The binder covers a mixed surface on a universal stress protein family protein from Pseudomonadota. Part of it is a helix face rich in nonpolar side chains, and the rest includes loops and neighbouring segments that offer aromatic rings, charged groups and exposed backbone.

Target sequence: MYFKNLLVAVDGSDHAMKALELAVQLEDKFDSNLHILSVYRHYGMFESSHSLVRPRQELAGPDEALRQIAQEIVDMAAKRAEELGATGIKKVVKRGKAARTILEYSKDKGIDCIVMGKRGIGDGGGGLLGSTSNRVATLAHCTCITVK

Starting minibinder, 66 residues: MSISEQIEMLKNKLRLYKKVKFLLEEMLKKMGKDSEDRDELIRFIRAIKKFIIILEIKIKALEKKQ

Every structure and outcome here comes from a model's prediction, not from an experiment. The binder meets the target with its first two helices. Each candidate is made from the best design so far, called the current lead, and is compared with it.

The first candidate changes Met27 to Lys and Glu40 to Asp, a pair predicted to be neutral for binding relative to the starting design. On the binder's first helix, Lys27 rests on target Tyr43 as methionine does. On the second, the shorter Asp40 keeps the salt bridge to target Arg41 and the hydrogen bond to the backbone of target Ala98. Both replacements seem to do the old jobs, and neither is carried forward.

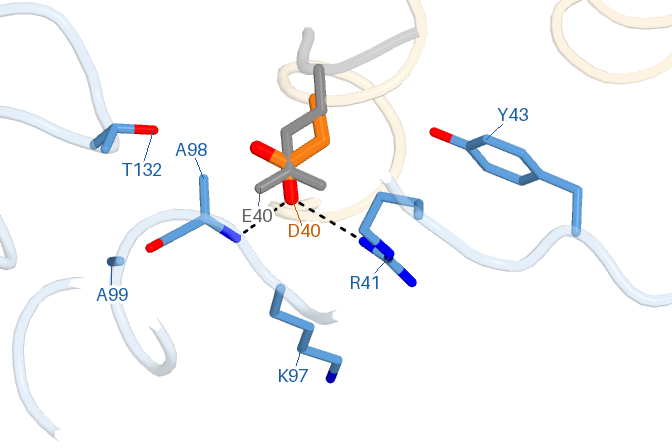
Binder Glu40 to Asp, with the old side chain gray, the new one orange, and target residues including Arg41, Lys97 and Ala98 blue. The close-ups each come from a single predicted structure, whose polar contacts are dashed; the text counts only contacts that most of the models share.

The binder with Tyr17 to Ile and Arg46 to Met is a far weaker predicted hit than the current lead. In the lead, binder Tyr17 lies against target Ile69, while binder Arg46 only grazes target Ile121. The candidate cannot be placed reliably on the target, so the lost aromatic ring is only a suspect.

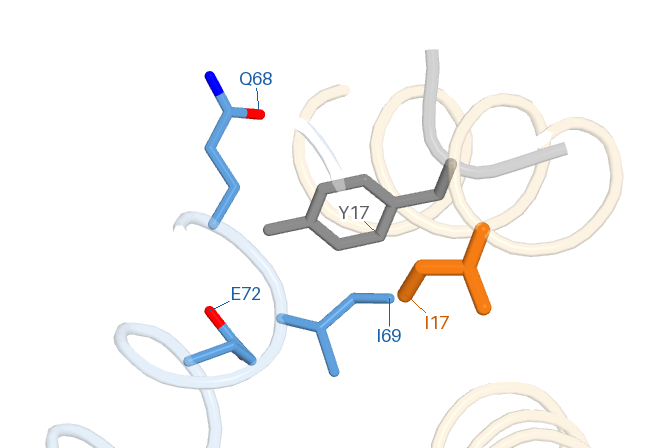
Binder Tyr17 to Ile, beside target Gln68, Ile69 and Glu72.

With Glu40 to Lys and Arg43 to Phe, affinity is estimated to be far lower than the current lead's. Binder Glu40 normally pairs with target Arg41, and binder Arg43 forms a salt bridge with target Asp11 and a hydrogen bond with target Thr132. No dependable bound structure emerges. Reversing one charge and removing the other plausibly breaks both pairings.

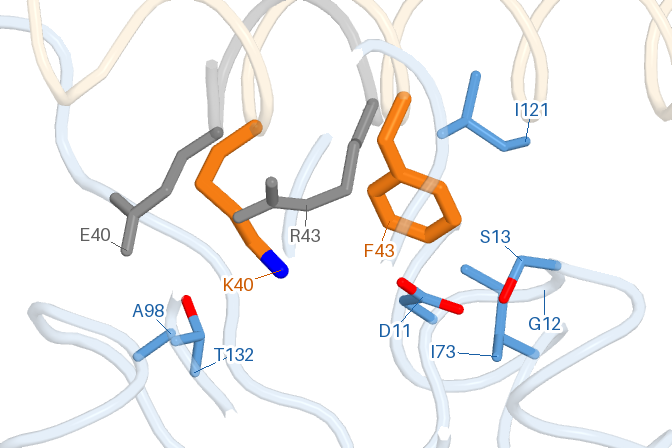
Binder Glu40 to Lys and Arg43 to Phe, with target Asp11, Ala98 and Thr132.

Against the current lead, the candidate with Lys30 to Ser and Phe51 to Tyr loses on predicted affinity. Binder Lys30 has no lasting contact, whereas binder Phe51 sits against target Glu72, Ile73 and Met76. A hydroxyl may be unwelcome in that largely nonpolar spot, but the new binding geometry is too uncertain to confirm it.

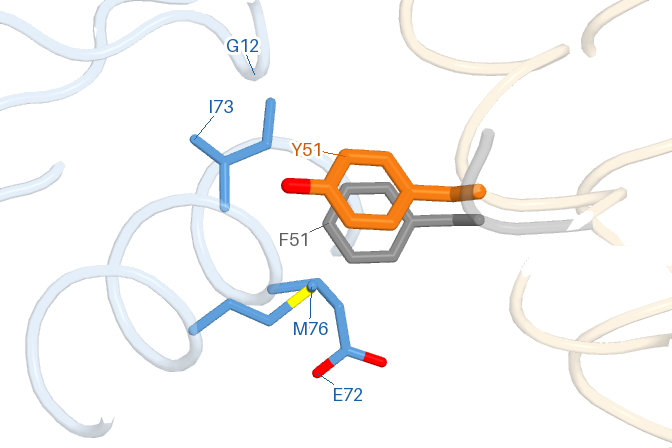
Binder Phe51 to Tyr, near target Glu72, Ile73 and Met76.

For Phe22 to Met with Asp39 to Ser, modelled binding is steady. Binder position 22 makes no consistent contact with either side chain. Binder Asp39 only brushes target Ser131, and serine makes similarly faint contact with target Gly122, Asp123 and Ser131, so little appears to be at stake.

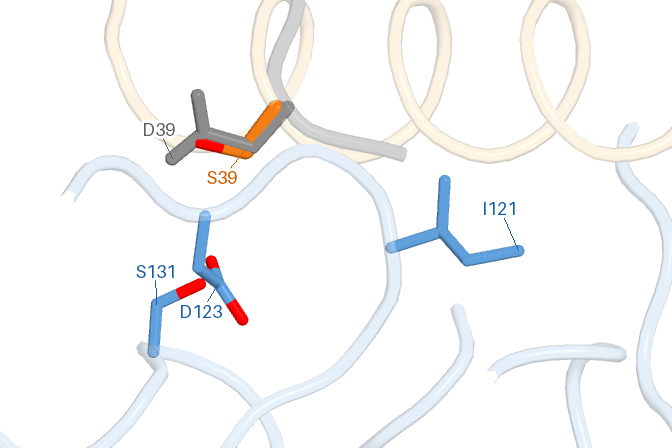
Binder Asp39 to Ser, near target Ile121, Asp123 and Ser131.

The next candidate tries Leu24 to Phe and Arg43 to Ala; binding drops, per the model. Binder Phe24 keeps leucine's contact with target Tyr43 and also reaches target Leu66. Binder Ala43 touches target Ile121 but gives up arginine's bonds to target Asp11 and Thr132. That polar loss is the likelier cause, although the substitutions are not tested apart.

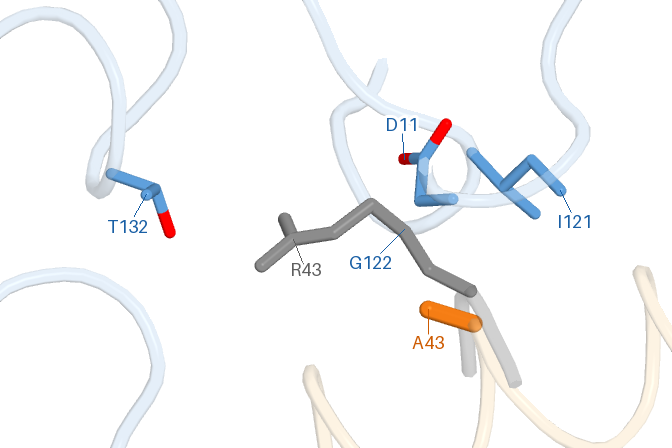
Binder Arg43 to Ala, with target Asp11, Ile121 and Thr132.

Lys13 to Arg with Glu26 to Arg is expected to be detrimental to binding relative to the current lead. Binder position 13 keeps its salt bridge to target Glu72, and position 26 still has no stable contact. Elsewhere, binder Asp37 and Phe44 lose their packing against target Arg41 and Tyr40, respectively. The substituted positions' own contacts do not explain the decline.

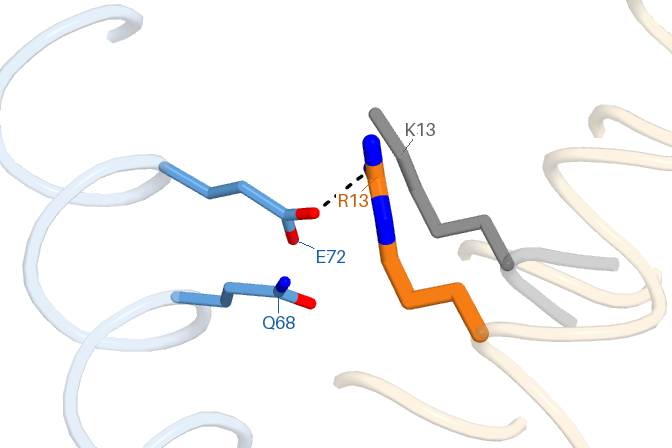
Binder Lys13 to Arg, beside target Gln68 and Glu72.

The binder with Leu24 to Met and Arg46 to Met is predicted to be a hit comparable to the current lead. Flexible Met24 extends the binder's contact from target Tyr43 to target Phe46 and Leu66, while Met46 loses a faint touch on target Ile121. Since Arg46 to Met is tolerated here, Tyr17 to Ile becomes the more probable cause of the earlier large loss.

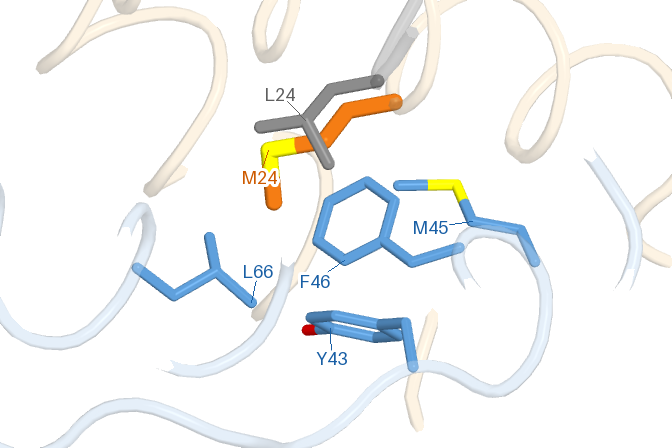
Binder Leu24 to Met, among target Tyr43, Phe46 and Leu66.

With Phe44 to Asp and Lys50 to Leu, affinity is estimated to be higher than the current lead's. Binder Phe44 lies against target Tyr40, Leu66 and Ile69; aspartate retains the Leu66 contact and forms a hydrogen bond with target Tyr43. Binder Leu50 merely skims target Gly12, giving up lysine's hydrogen bond to that backbone and its salt bridge with target Asp14. Binder Tyr17 also gains contacts with target Ala65 and Gln68, and binder Val20 with target Pro62. A polar partner for target Tyr43 and a better seated first helix may explain the gain, but neither substitution can claim it alone. Both are carried forward in the new lead.

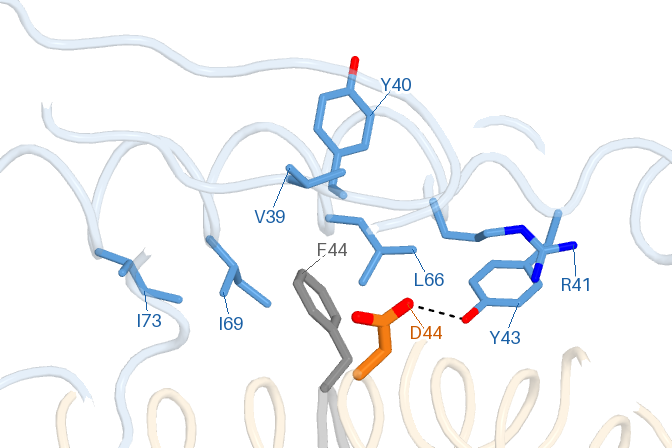
Binder Phe44 to Asp, among target Tyr40, Arg41, Tyr43, Leu66 and Ile69.

Against this lead, the candidate with Val20 to Ile and Asp39 to Tyr loses heavily on computed affinity. Binder Val20 touches target Pro62 and Ala65, but isoleucine keeps only Pro62. Binder Tyr39, like aspartate, hardly reaches target Ser131. Hydrogen bonds from binder Tyr17 to target Gln68 and binder Glu40 to target Tyr43 disappear, suggesting that the added bulk disturbs the fit.

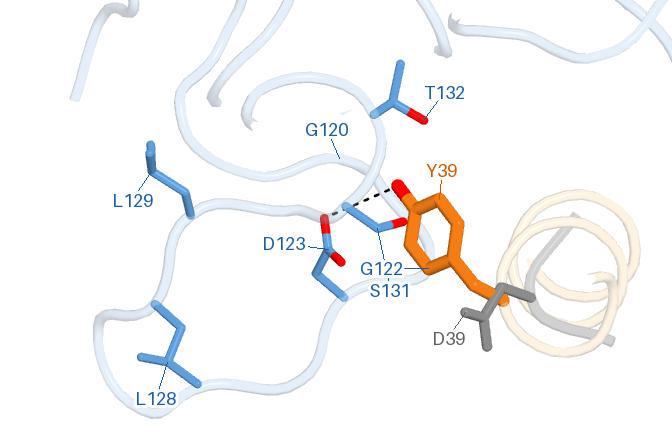
Binder Asp39 to Tyr, near target Gly122, Asp123 and Ser131.

For Glu40 to Asp with Arg46 to Gly, predicted binding is far higher. Binder Asp40 keeps glutamate's links to target Arg41 and Ala98, while Gly46 gives up most of arginine's contact with target Ile121. The binder shifts: its Asp39 bonds to target Ser131, its Ile42 meets target Gly122, and its Asp44 bonds to the backbone of target Arg41, though its Tyr17 lets go of target Gln68. Smaller side chains may let the second helix settle more snugly. Glu40 to Asp was earlier part of a tie, so the benefit may depend on Gly46 or on the substitutions adopted since. This candidate becomes the current lead.

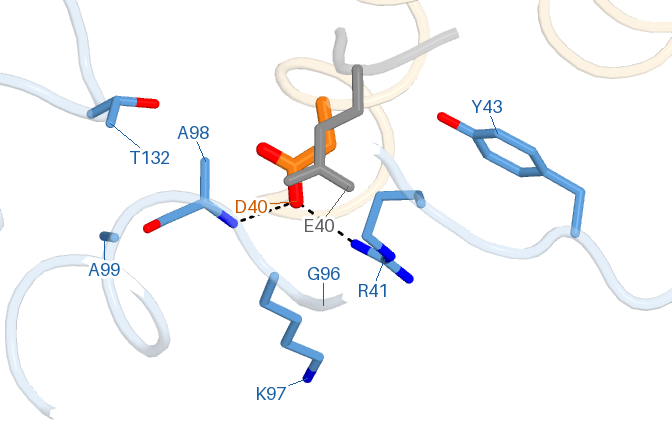
Binder Glu40 to Asp, with target Arg41, Tyr43 and Ala98.

Lys13 to Glu is tried with Phe51 to Tyr; binding drops sharply, per the model. Binder position 13 loses a glancing contact with target Gln68. Binder Tyr51 still meets target Ile69 and Glu72 but loses phenylalanine's contacts with target Ile73 and Met76. Both candidates with this tyrosine fare poorly, which points to a patch that disfavors the hydroxyl, though each has a second substitution.

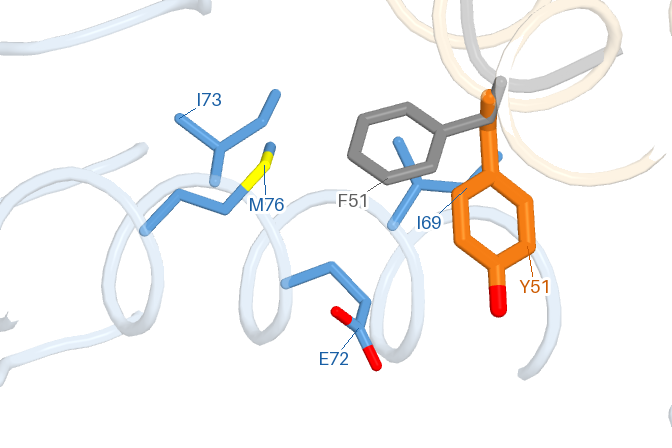
Binder Phe51 to Tyr, beside target Ile69, Glu72, Ile73 and Met76.

Leu16 to Ser with Leu41 to Met is expected to be neutral for binding relative to the current lead. Binder Ser16 loses leucine's contacts with target Ala60 and Ala65. Binder Met41 stays against target Tyr43 and adds a backbone hydrogen bond to it. Either the lost contacts matter little or the gains offset them, and the lead is unchanged.

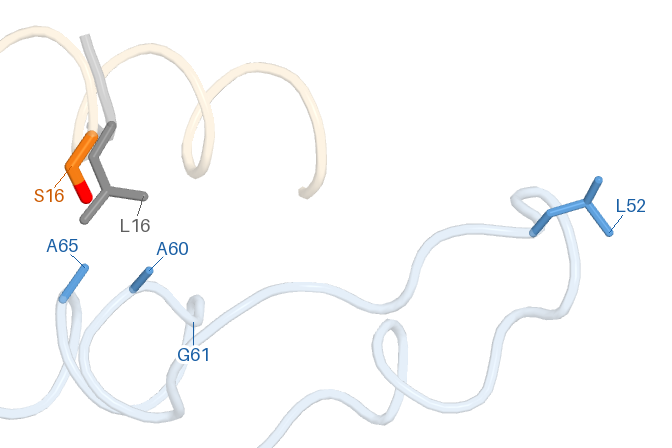
Binder Leu16 to Ser, near target Ala60, Gly61 and Ala65.

The binder with Asp37 to Tyr and Leu41 to His is modelled as a far weaker hit than the current lead. Binder Tyr37 leans on target Arg41 and Lys97 but cannot form aspartate's salt bridge to Arg41. Binder His41 remains on target Tyr43 and adds hydrogen bonds to it and to target Arg41. These additions apparently fail to repay the lost charge pair and the first helix's lost contacts with target Met45, Phe46 and Ala65.

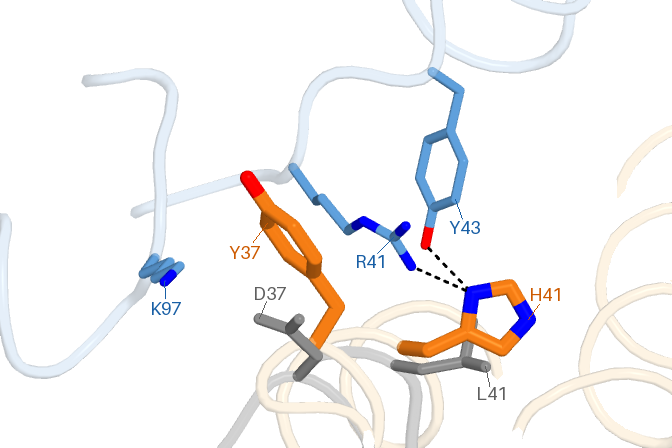
Binder Asp37 to Tyr and Leu41 to His, with target Arg41, Tyr43 and Lys97.

With Lys13 to Pro and Ile48 to Val, affinity is estimated to be close to the current lead's. Binder Pro13 gives up only a light touch on target Gln68, and binder Val48 reaches target Ile69 as isoleucine does. Proline often strains a helix, but no net cost shows here. Neither substitution is kept.

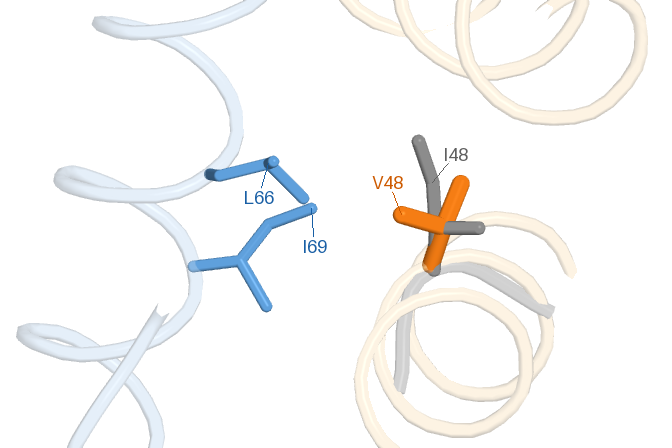
Binder Ile48 to Val, beside target Leu66 and Ile69.

Against the current lead, the candidate with Asp40 to Phe and Ile48 to Val loses by a wide margin on predicted affinity. Binder Val48 again holds target Ile69, and its earlier tolerance directs suspicion to position 40. Binder Phe40 spreads over target Tyr40, Arg41, Gly96, Lys97 and Ala98, but makes neither aspartate's salt bridge nor its hydrogen bond. Binder Asp44 also loses its bond to the target backbone. Broader contact seems a poor exchange for matched polar groups.

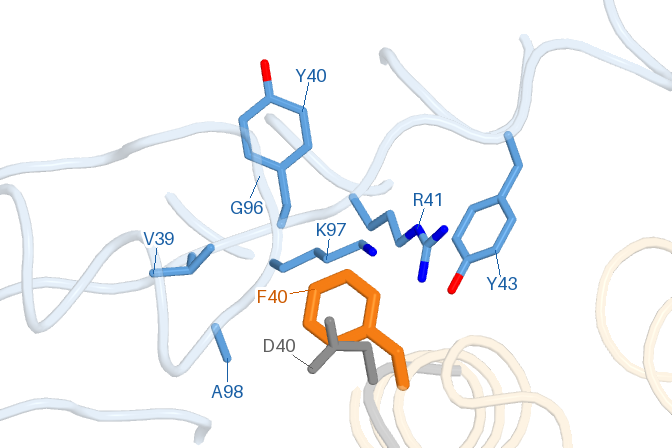
Binder Asp40 to Phe, among target Tyr40, Arg41, Lys97 and Ala98.

For Leu16 to Ile with Asp40 to Arg, computed binding is far lower. Binder Ile16 trades firm contact with target Ala60 and Ala65 for light contact with target Glu58 and Ala65, though even serine was tolerated there. Binder Arg40 lies against target Arg41 with the salt bridge and the bond to target Ala98 gone, and binder Asp44 again loses its backbone partner. Replacing a charge pair with like charges is the probable cause.

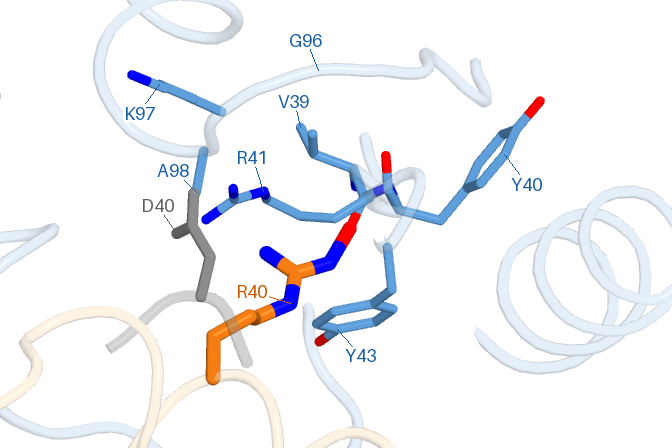
Binder Asp40 to Arg, among target Arg41, Tyr43, Lys97 and Ala98.

The best design overall carries Glu40 to Asp, Phe44 to Asp, Arg46 to Gly and Lys50 to Leu. It is predicted to bind far better than the start, and its interface is modelled with confidence.

Final sequence: MSISEQIEMLKNKLRLYKKVKFLLEEMLKKMGKDSEDRDDLIRDIGAIKLFIIILEIKIKALEKKQ

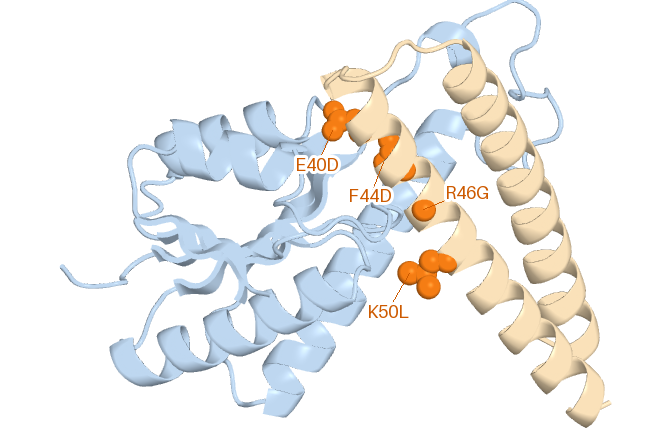
The whole final complex, with the target pale blue, the binder pale orange and the side chains that differ from the start as orange spheres.

The predictions favor a second helix that matches the target's polar groups. That means aspartates at binder positions 37 and 40 facing target Arg41, with Asp40 also bonding to the backbone of target Ala98. It also means binder Arg43 for target Asp11 and Thr132, and binder Asp44 for target Tyr43 and the backbone of target Arg41. Binder Gly46 and Leu50 belong to the favored combination, although their separate contributions are unknown.

Around these polar contacts, the predictions favor aromatic and nonpolar side chains: binder Phe51 on target Ile69, Ile73 and Met76, binder Tyr17 on target Ala65 and Ile69, and compact binder Val20 on target Pro62. Leucine or methionine suits binder positions 24 and 41 beside target Tyr43, and isoleucine or valine suits position 48. The binder changes to avoid, all inferred from paired substitutions, are an aromatic or positive residue at 40, loss of Arg43 or Tyr17, tyrosine at 37 or 51, and added bulk at 20 and 39 together.